Substitutions in a nanobody against a DEAD/DEAH box helicase

The target was a DEAD/DEAH box helicase family protein from Gammaproteobacteria.

Target sequence: DEVGLGKTIEAGLVIHRQLLSGRANRVLILVPENLQHQWLVEMRRRFNLHVALFDAERFIESDASNPFEDTQLALVSLEWLGEDEKAQDALFAAGWDLLVVDEAHHL

Starting nanobody, numbered sequentially: DVQLQASGGGSVQAGGSLRLSCVASQNISDFNTIGWYRQVPGSQRERVALIMIVSIKYAGSVEGRFTISRDNAKNSIYLQMNNLKPEDSAVYYCRAQDTRPYWGQGTQVTVSS

Backbone model:
């Protein structure tokens, strides 16, 4: 909806500013699964930020011990993260400078 | 559809130097994270050096000896490896990432004592 788009733009401005100033290096974006595509597109189009999209398939396919450690900008589904203890452990262990959460209030 | 071509590996005695190159099929400025990894058979790939937005990160074991750089005009990423040690022997892979990772085919580095 229109309010959700405004939050994405506002968050993108913060992310972009923090990265360029050096105040944040590694950024984690947690969003509902149905908003992942919107976030990926808006970050690319408005800020030229290519966020790494994580899902179960990509997490399993990784040949690194913690795939989150290979990524500066990660976009992760709240639903997947809530269901996968290995993903939770890896995410927590990776360390992040900035956390952005877009929790769905709509049902 | 993004292709990365790694080269520059070879055999060298301990204490020597090598320079690895990786040429990308598209503009490397399109990638937020680019770097080098290495793998010894039977082990997981390990991060060696990454260029990220406004920062560069090195593995502790290579810091001070290896230098990553980029040349956007030549669409290339380099790894200068100095004071090489036998434990640096591995296949070295370049990696570039936008929304998904892309890997080069690797180049073998062998350091003899």
């Amino acid at each position: 909806d229109e309010v959700g788009l405004g939050k994405t733009i506002e968050a993108g401005l913060v992310i972009h500013r923090q990265l360029l100033s050096g105040r944040a290096n590694r950024v984690l974006i947690l969003v509902p699964e149905n908003l992942q595509h919107q976030w990926l597109v808006e970050m690319r189009r408005r800020f030229n930020l290519h966020v790494a999209l994580f899902d179960a398939e990509r997490f399993i396919e990784s040949d690194a011990s913690n795939p989150f450690e290979d990524t500066q900008l990660a976009l992760v589904s709240l639903e997947w993260l809530g269901e996968d203890e290995k993903a939770q452990d890896a995410l927590f262990a990776a360390g992040w400078d900035l956390l952005v959460v877009d929790e769905a209030h709509h049902l | 559809d993004v292709q990365l071509q790694a080269s520059g590996g070879g055999s060298v005695q301990a204490g020597g130097s090598l320079r690895l190159s990786c040429v990308a099929s598209q503009n490397i400025s399109d990638f937020n994270t680019i770097g080098w990894y290495r793998q010894v058979p039977g082990s997981q790939r390990e991060r060696v050096a990454l260029i990220m937005i406004v920062s560069i990160k090195y593995a502790g074991s290579v810091e001070g000896r290896f230098t990553i750089s980029r040349d956007n005009a030549k669409n290339s990423i380099y790894l200068q490896m100095n004071n090489l040690k036998p434990e640096d022997s591995a296949v070295y892979y370049c990696r570039a990432q936008d929304t998904r990772p892309y890997w080069g085919q690797g180049t073998q580095v062998t350091v003899s004592s």

All structures and effects on binding described here were computed, and none was measured at the bench.

The first variant combined Thr33Arg in CDR1 with Ile53Arg in CDR2 and was predicted to bind more weakly than its parent, the starting nanobody. Thr33 had only grazed target Asp70 and Gln72, while Ile53 had rested against target Leu19 and Gln72, with a backbone hydrogen bond to the latter. The variant could not be placed reliably, though a long, charged arginine plausibly suited that leucine poorly.

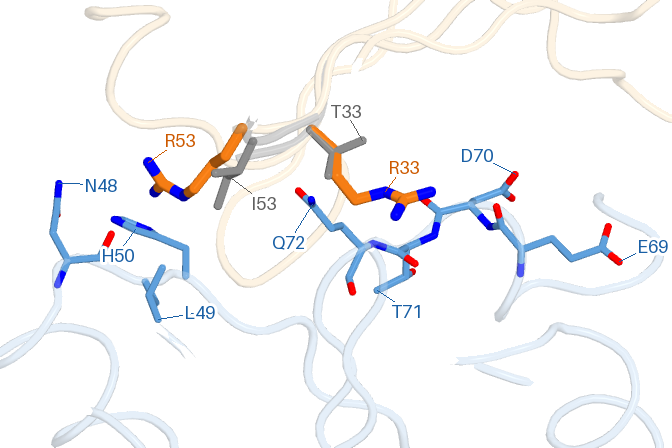
Thr33Arg and Ile53Arg, overlaid on the parent's pose near target Asp70 and Gln72, with old side chains gray, new ones orange and target residues blue. Dashes in these pictures mark polar contacts in a single prediction; only those that persist from model to model count as bonds in the text.

Asn32Tyr with Met52Leu reduced predicted binding. In the parent, Asn32 of CDR1 hydrogen bonded to the backbone of target His50, and Met52 of CDR2 lay against target Gln72. The variant's pose was uncertain, so neither new side chain could be judged.

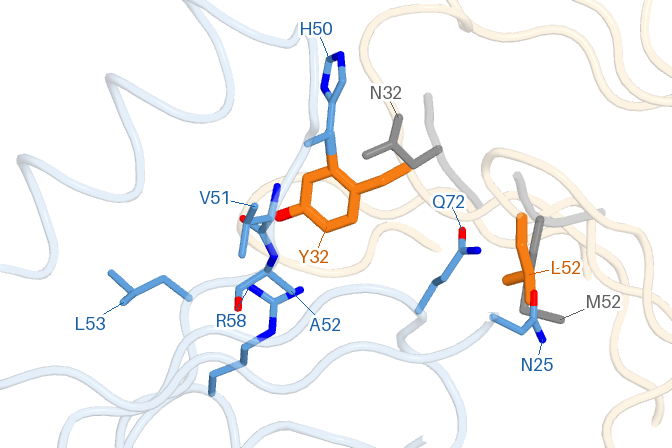
Asn32Tyr and Met52Leu near target His50 and Gln72.

Computed binding went down with Asp30Leu and Asn32Lys, both in CDR1. Asp30 had only brushed target His50, and no dependable pose emerged. Both replacements of Asn32 had now accompanied a loss, hinting that its compact amide mattered, although neither was tested alone.

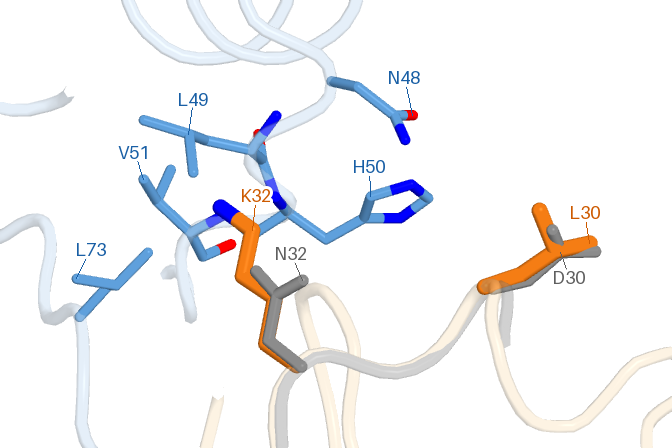
Asp30Leu and Asn32Lys, overlaid on the parent's pose near target His50.

Thr33Leu left predicted binding essentially unchanged, and the parent was retained. Leucine leaned on target Thr71, where threonine had skimmed the neighboring Asp70 and Gln72. Extra hydrophobic bulk apparently earned little on this polar stretch.

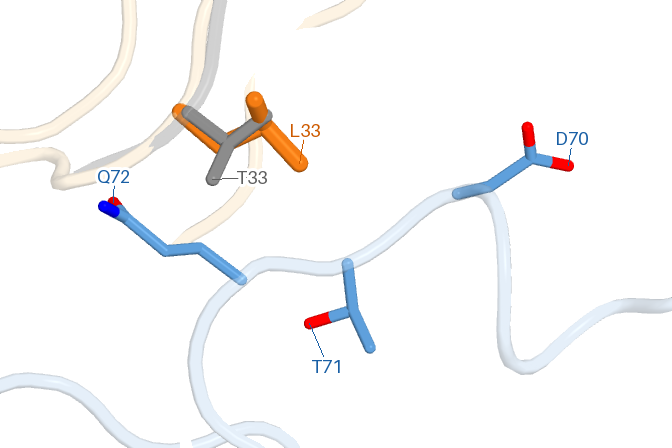
Thr33Leu beside target Asp70, Thr71 and Gln72.

The variant carrying Val54Asn in CDR2 and Asp98Gly in CDR3 was predicted to bind more tightly and became the parent. Valine had sat against target Leu20, whereas asparagine hydrogen bonded to the backbone of Leu19 and Leu20, in a target helix. Glycine gave up most of the aspartate's contact with target His50, and the binder's Gln97 settled against target Ala52. The new hydrogen bonds were a plausible cause, but the substitutions were not separated.

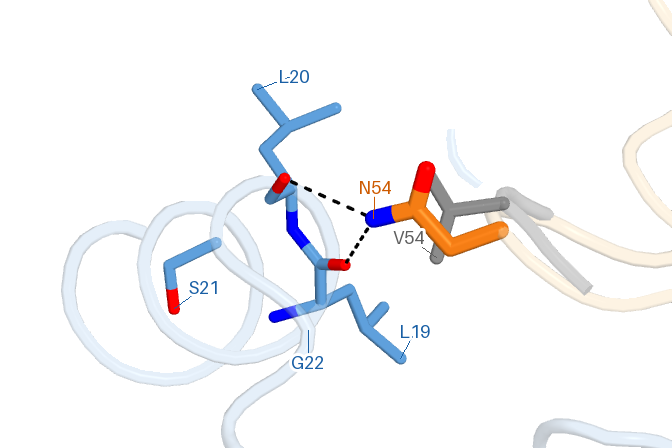
Val54Asn beside target Leu19 and Leu20.

Gln97Tyr and Arg100Asp, both in CDR3, were predicted to impair binding. Gln97 had touched target Ala52 and hydrogen bonded to target Arg58, but tyrosine lay against target Asp70 and Thr71 instead. Position 100 stayed marginal to Arg58 with either charge. The binder's Arg95 also traded its hydrogen bond to the Asp70 backbone for a salt bridge. Losing a polar partner for Arg58 may have been the main cost.

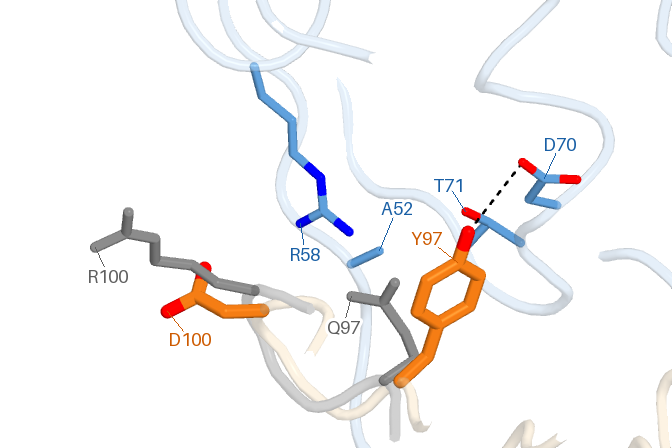
Gln97Tyr and Arg100Asp near target Ala52, Arg58, Asp70 and Thr71.

With Asp30Lys and Thr99Ser, predicted binding stayed about level, and neither was kept. Lysine preserved the backbone hydrogen bond that Asp30 made to target His50 in this parent and added side-chain contact, but brought positive charge near target Arg44. In CDR3, serine lost threonine's packing with target Leu53 while keeping contact with target Leu40 and the backbone hydrogen bonds to target Leu53 and Arg58. Small gains and losses may have canceled.

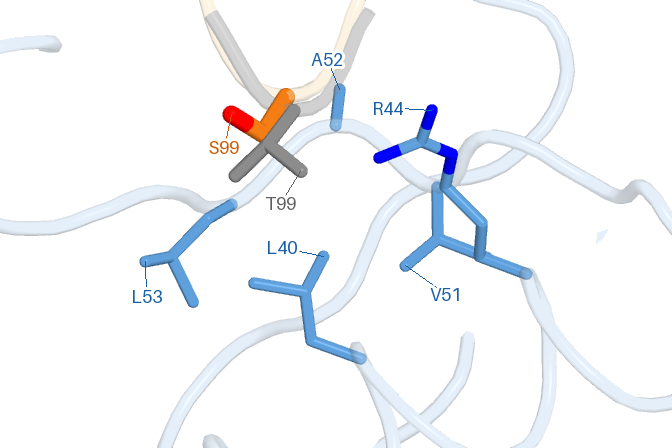
Thr99Ser near target Leu40 and Leu53.

Asp30Gly with Ser55Arg made no appreciable difference to computed binding, so the parent stood. Glycine lost the hydrogen bond to target His50, and the CDR2 arginine lay along target Asn25, which serine had hardly reached in this parent. CDR1 contacts also shifted, with Phe31 replacing Asn32 against the histidine and Asn32 gaining hydrogen bonds to target Thr71 and Gln72.

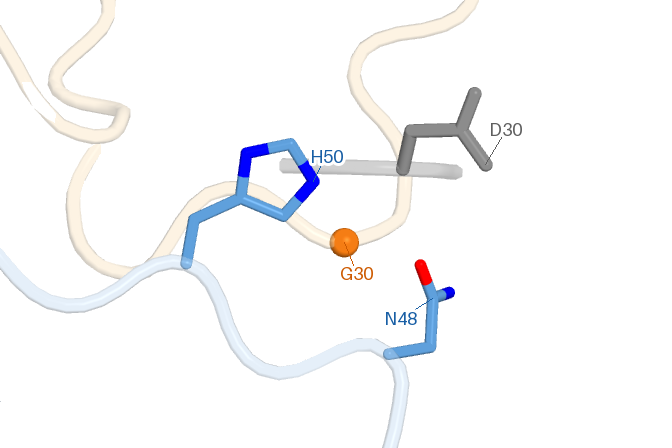
Asp30Gly near target Asn48 and His50.

Asp30Ser on its own improved predicted binding and was carried forward. Aspartate had bonded to target His50 through its backbone, while serine did so through its side chain. The binder's Phe31 also met His50, Thr33 bonded to the backbone of target Gln72, and Arg95 pressed against target Asp70. A small hydroxyl seemed to suit the histidine better than a carboxylate, lysine or glycine had.

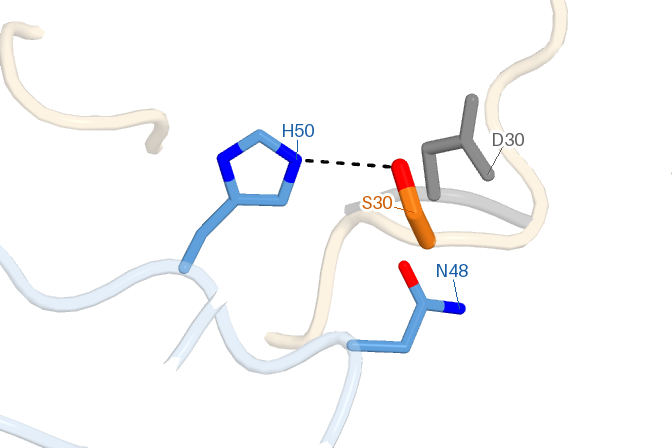
Asp30Ser near target Asn48 and His50.

Next came Gly98Arg with Thr99Val, and computed binding fell sharply. Arginine lay against target His50, and valine kept threonine's backbone hydrogen bonds but lost its packing with target Leu53. The binder's Gln97 gained a hydrogen bond to target Thr71, yet Ser30 and Phe31 lost their hold on His50, and Thr33 its bond to target Gln72. The long arginine may have displaced CDR1, although the missing threonine hydroxyl could also have mattered.

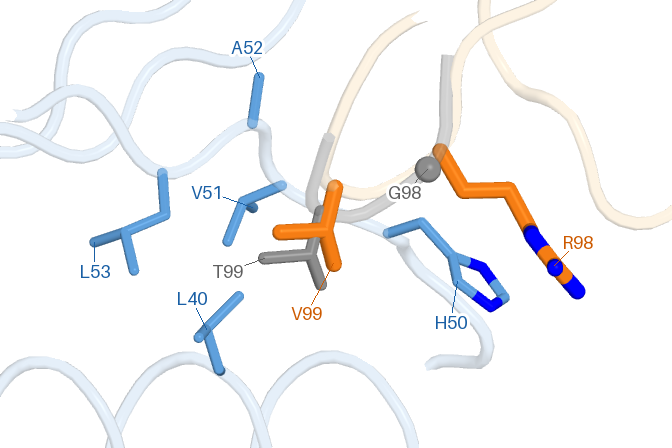
Gly98Arg and Thr99Val near target Leu40, His50 and Leu53.

Gln97Glu together with Gly98Val was predicted to improve binding, giving a new parent. Glutamate kept glutamine's contacts with target Ala52 and Thr71 and turned the hydrogen bond to target Arg58 into a salt bridge. Valine rested on target His50, which glycine had scarcely reached, and the binder's Phe31 lost that contact. Asn32 gained hydrogen bonds to the backbone of target Gln72 and Leu73, while Thr33 switched from the Gln72 backbone to that of Asp70. Charge pairing and compact packing could both have contributed.

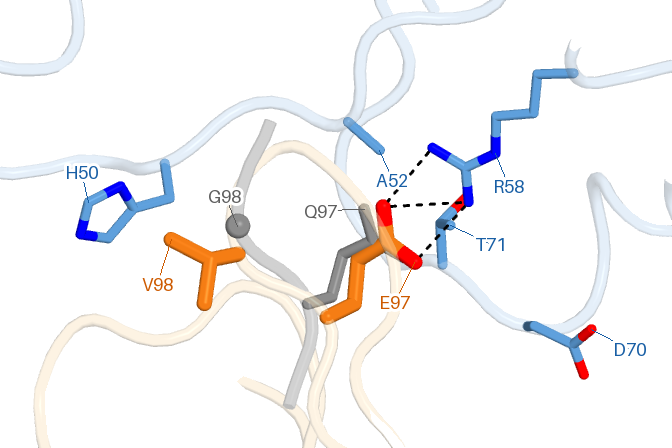
Gln97Glu and Gly98Val near target His50, Ala52, Arg58 and Thr71.

A variant with Leu50His in CDR2 and Arg95Asp in CDR3 was predicted to bind much more weakly. Histidine, like leucine, only skirted target Glu69 and Asp70. Arg95 had lain against Asp70 and bonded to its backbone, whereas aspartate made no lasting contact, and the binder's Thr33 and Arg47 lost contacts nearby. Although Arg95 had been close to the like-charged target Arg58, reversing its charge probably put an unwelcome acid near Asp70.

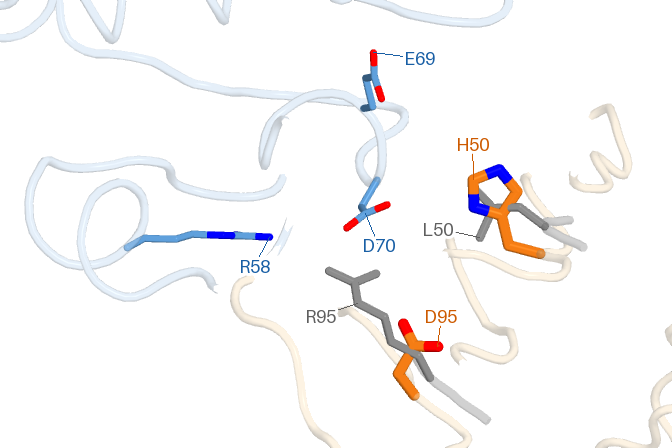
Leu50His and Arg95Asp near target Arg58, Glu69 and Asp70.

Predicted binding was reduced by Arg95Lys alone. Lysine made only faint contact with target Asp70, and the binder's framework Arg47 lost its salt bridge to target Glu69. Positive charge was therefore insufficient, which suggested that arginine's reach and flat, hydrogen-bonding guanidinium group mattered.

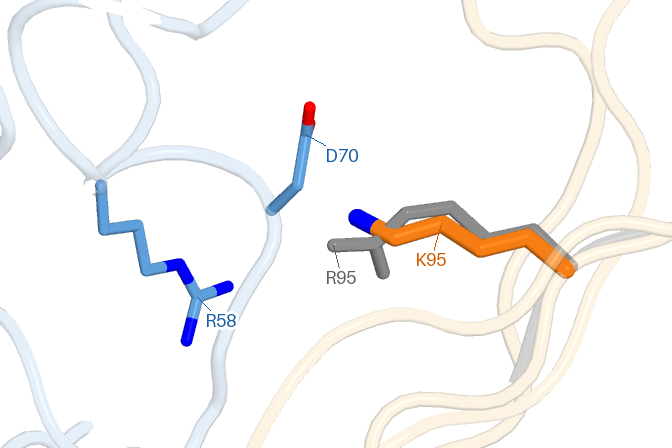
Arg95Lys near target Arg58 and Asp70.

Leu50Asp paired with Met52Leu sent computed binding far down. Aspartate lost leucine's slight contact with target Glu69 and Asp70, perhaps through repulsion, and Leu52 hardly reached target Gln72, where methionine had fitted. The binder's Asn54 picked up a hydrogen bond to Gln72, but Ser30 lost its side-chain bond to target His50, and Asn32 its bonds to target Gln72 and Leu73.

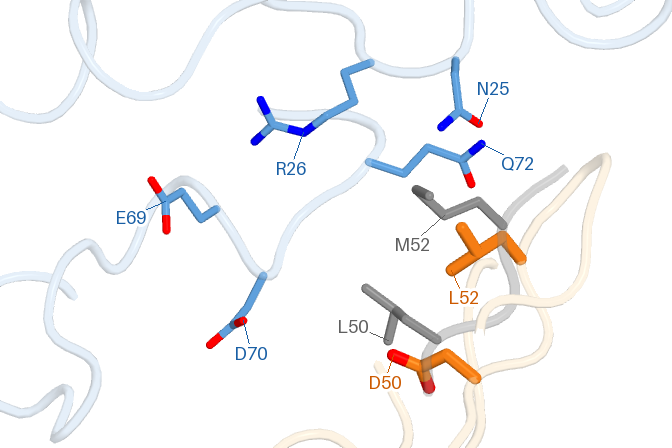
Leu50Asp and Met52Leu near target Glu69, Asp70 and Gln72.

Ser30Asp with Leu50Thr was predicted to impair binding severely. Position 30 reverted to a backbone hydrogen bond with target His50, threonine had no consistent target contact, and the binder's Asn32 and Thr33 lost their bonds to target Asp70, Gln72 and Leu73. Undoing the serine likely explained part of this. Every replacement of Leu50 had also accompanied a large loss, so it may have supported the neighboring loops, though it was never changed alone.

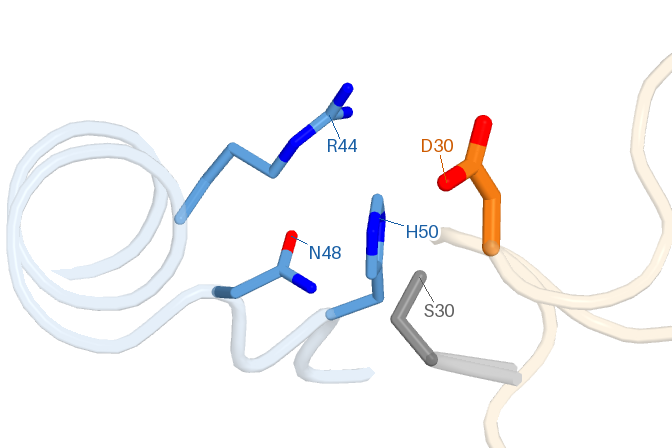
Ser30Asp near target Arg44, Asn48 and His50.

For Asn54Ala with Arg100Ser, predicted binding was weaker. Alanine could not reproduce asparagine's hydrogen bonds to the backbone of target Leu19 and Leu20, while position 100 remained peripheral to target Arg58. The lost bonds were the likelier cause, though Arg100 had also been replaced in an earlier weaker variant.

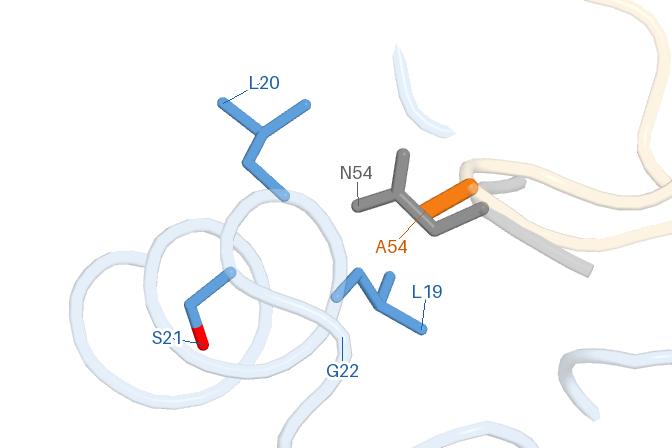
Asn54Ala beside target Leu19 and Leu20.

The best design came from the Gln97Glu and Gly98Val variant, and differed from the start by Asp30Ser, Val54Asn, Gln97Glu and Asp98Val. It was predicted to bind far more tightly than the starting nanobody, with a confidently modeled interface.

Its sequence: DVQLQASGGGSVQAGGSLRLSCVASQNISSFNTIGWYRQVPGSQRERVALIMINSIKYAGSVEGRFTISRDNAKNSIYLQMNNLKPEDSAVYYCRAEVTRPYWGQGTQVTVSS

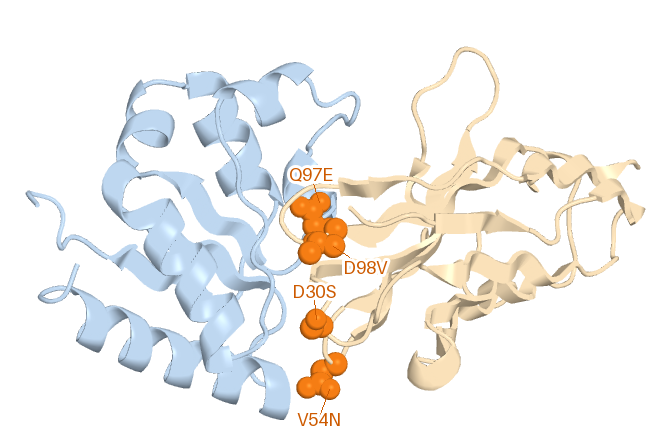
The final complex, with the target pale blue, the binder pale orange and side chains differing from the start as orange spheres.

Overall, the predictions favored compact polar side chains matched to the target's loops and backbone. Around target His50, that meant binder Ser30 and Asn32, with a small hydrophobic Val98 alongside. Binder Asn54 supplied an amide for the backbone of target Leu19 and Leu20, while Ile53 and Met52 provided packing around Leu19 and Gln72. Target Arg58 was best served by an acid at binder position 97, with Thr99 holding backbone bonds nearby. The acidic target Glu69 and Asp70 were met by binder Arg47, Tyr37 and Arg95, the last of which lysine could not replace.

The predictions argued against acids at binder positions 50 and 95, larger residues at 32, arginine at 53 or 98, tyrosine at 97, and replacing Leu50 or Met52. Those warnings came from paired substitutions, so the clearest individual preferences were for serine over aspartate at 30 and arginine over lysine at 95.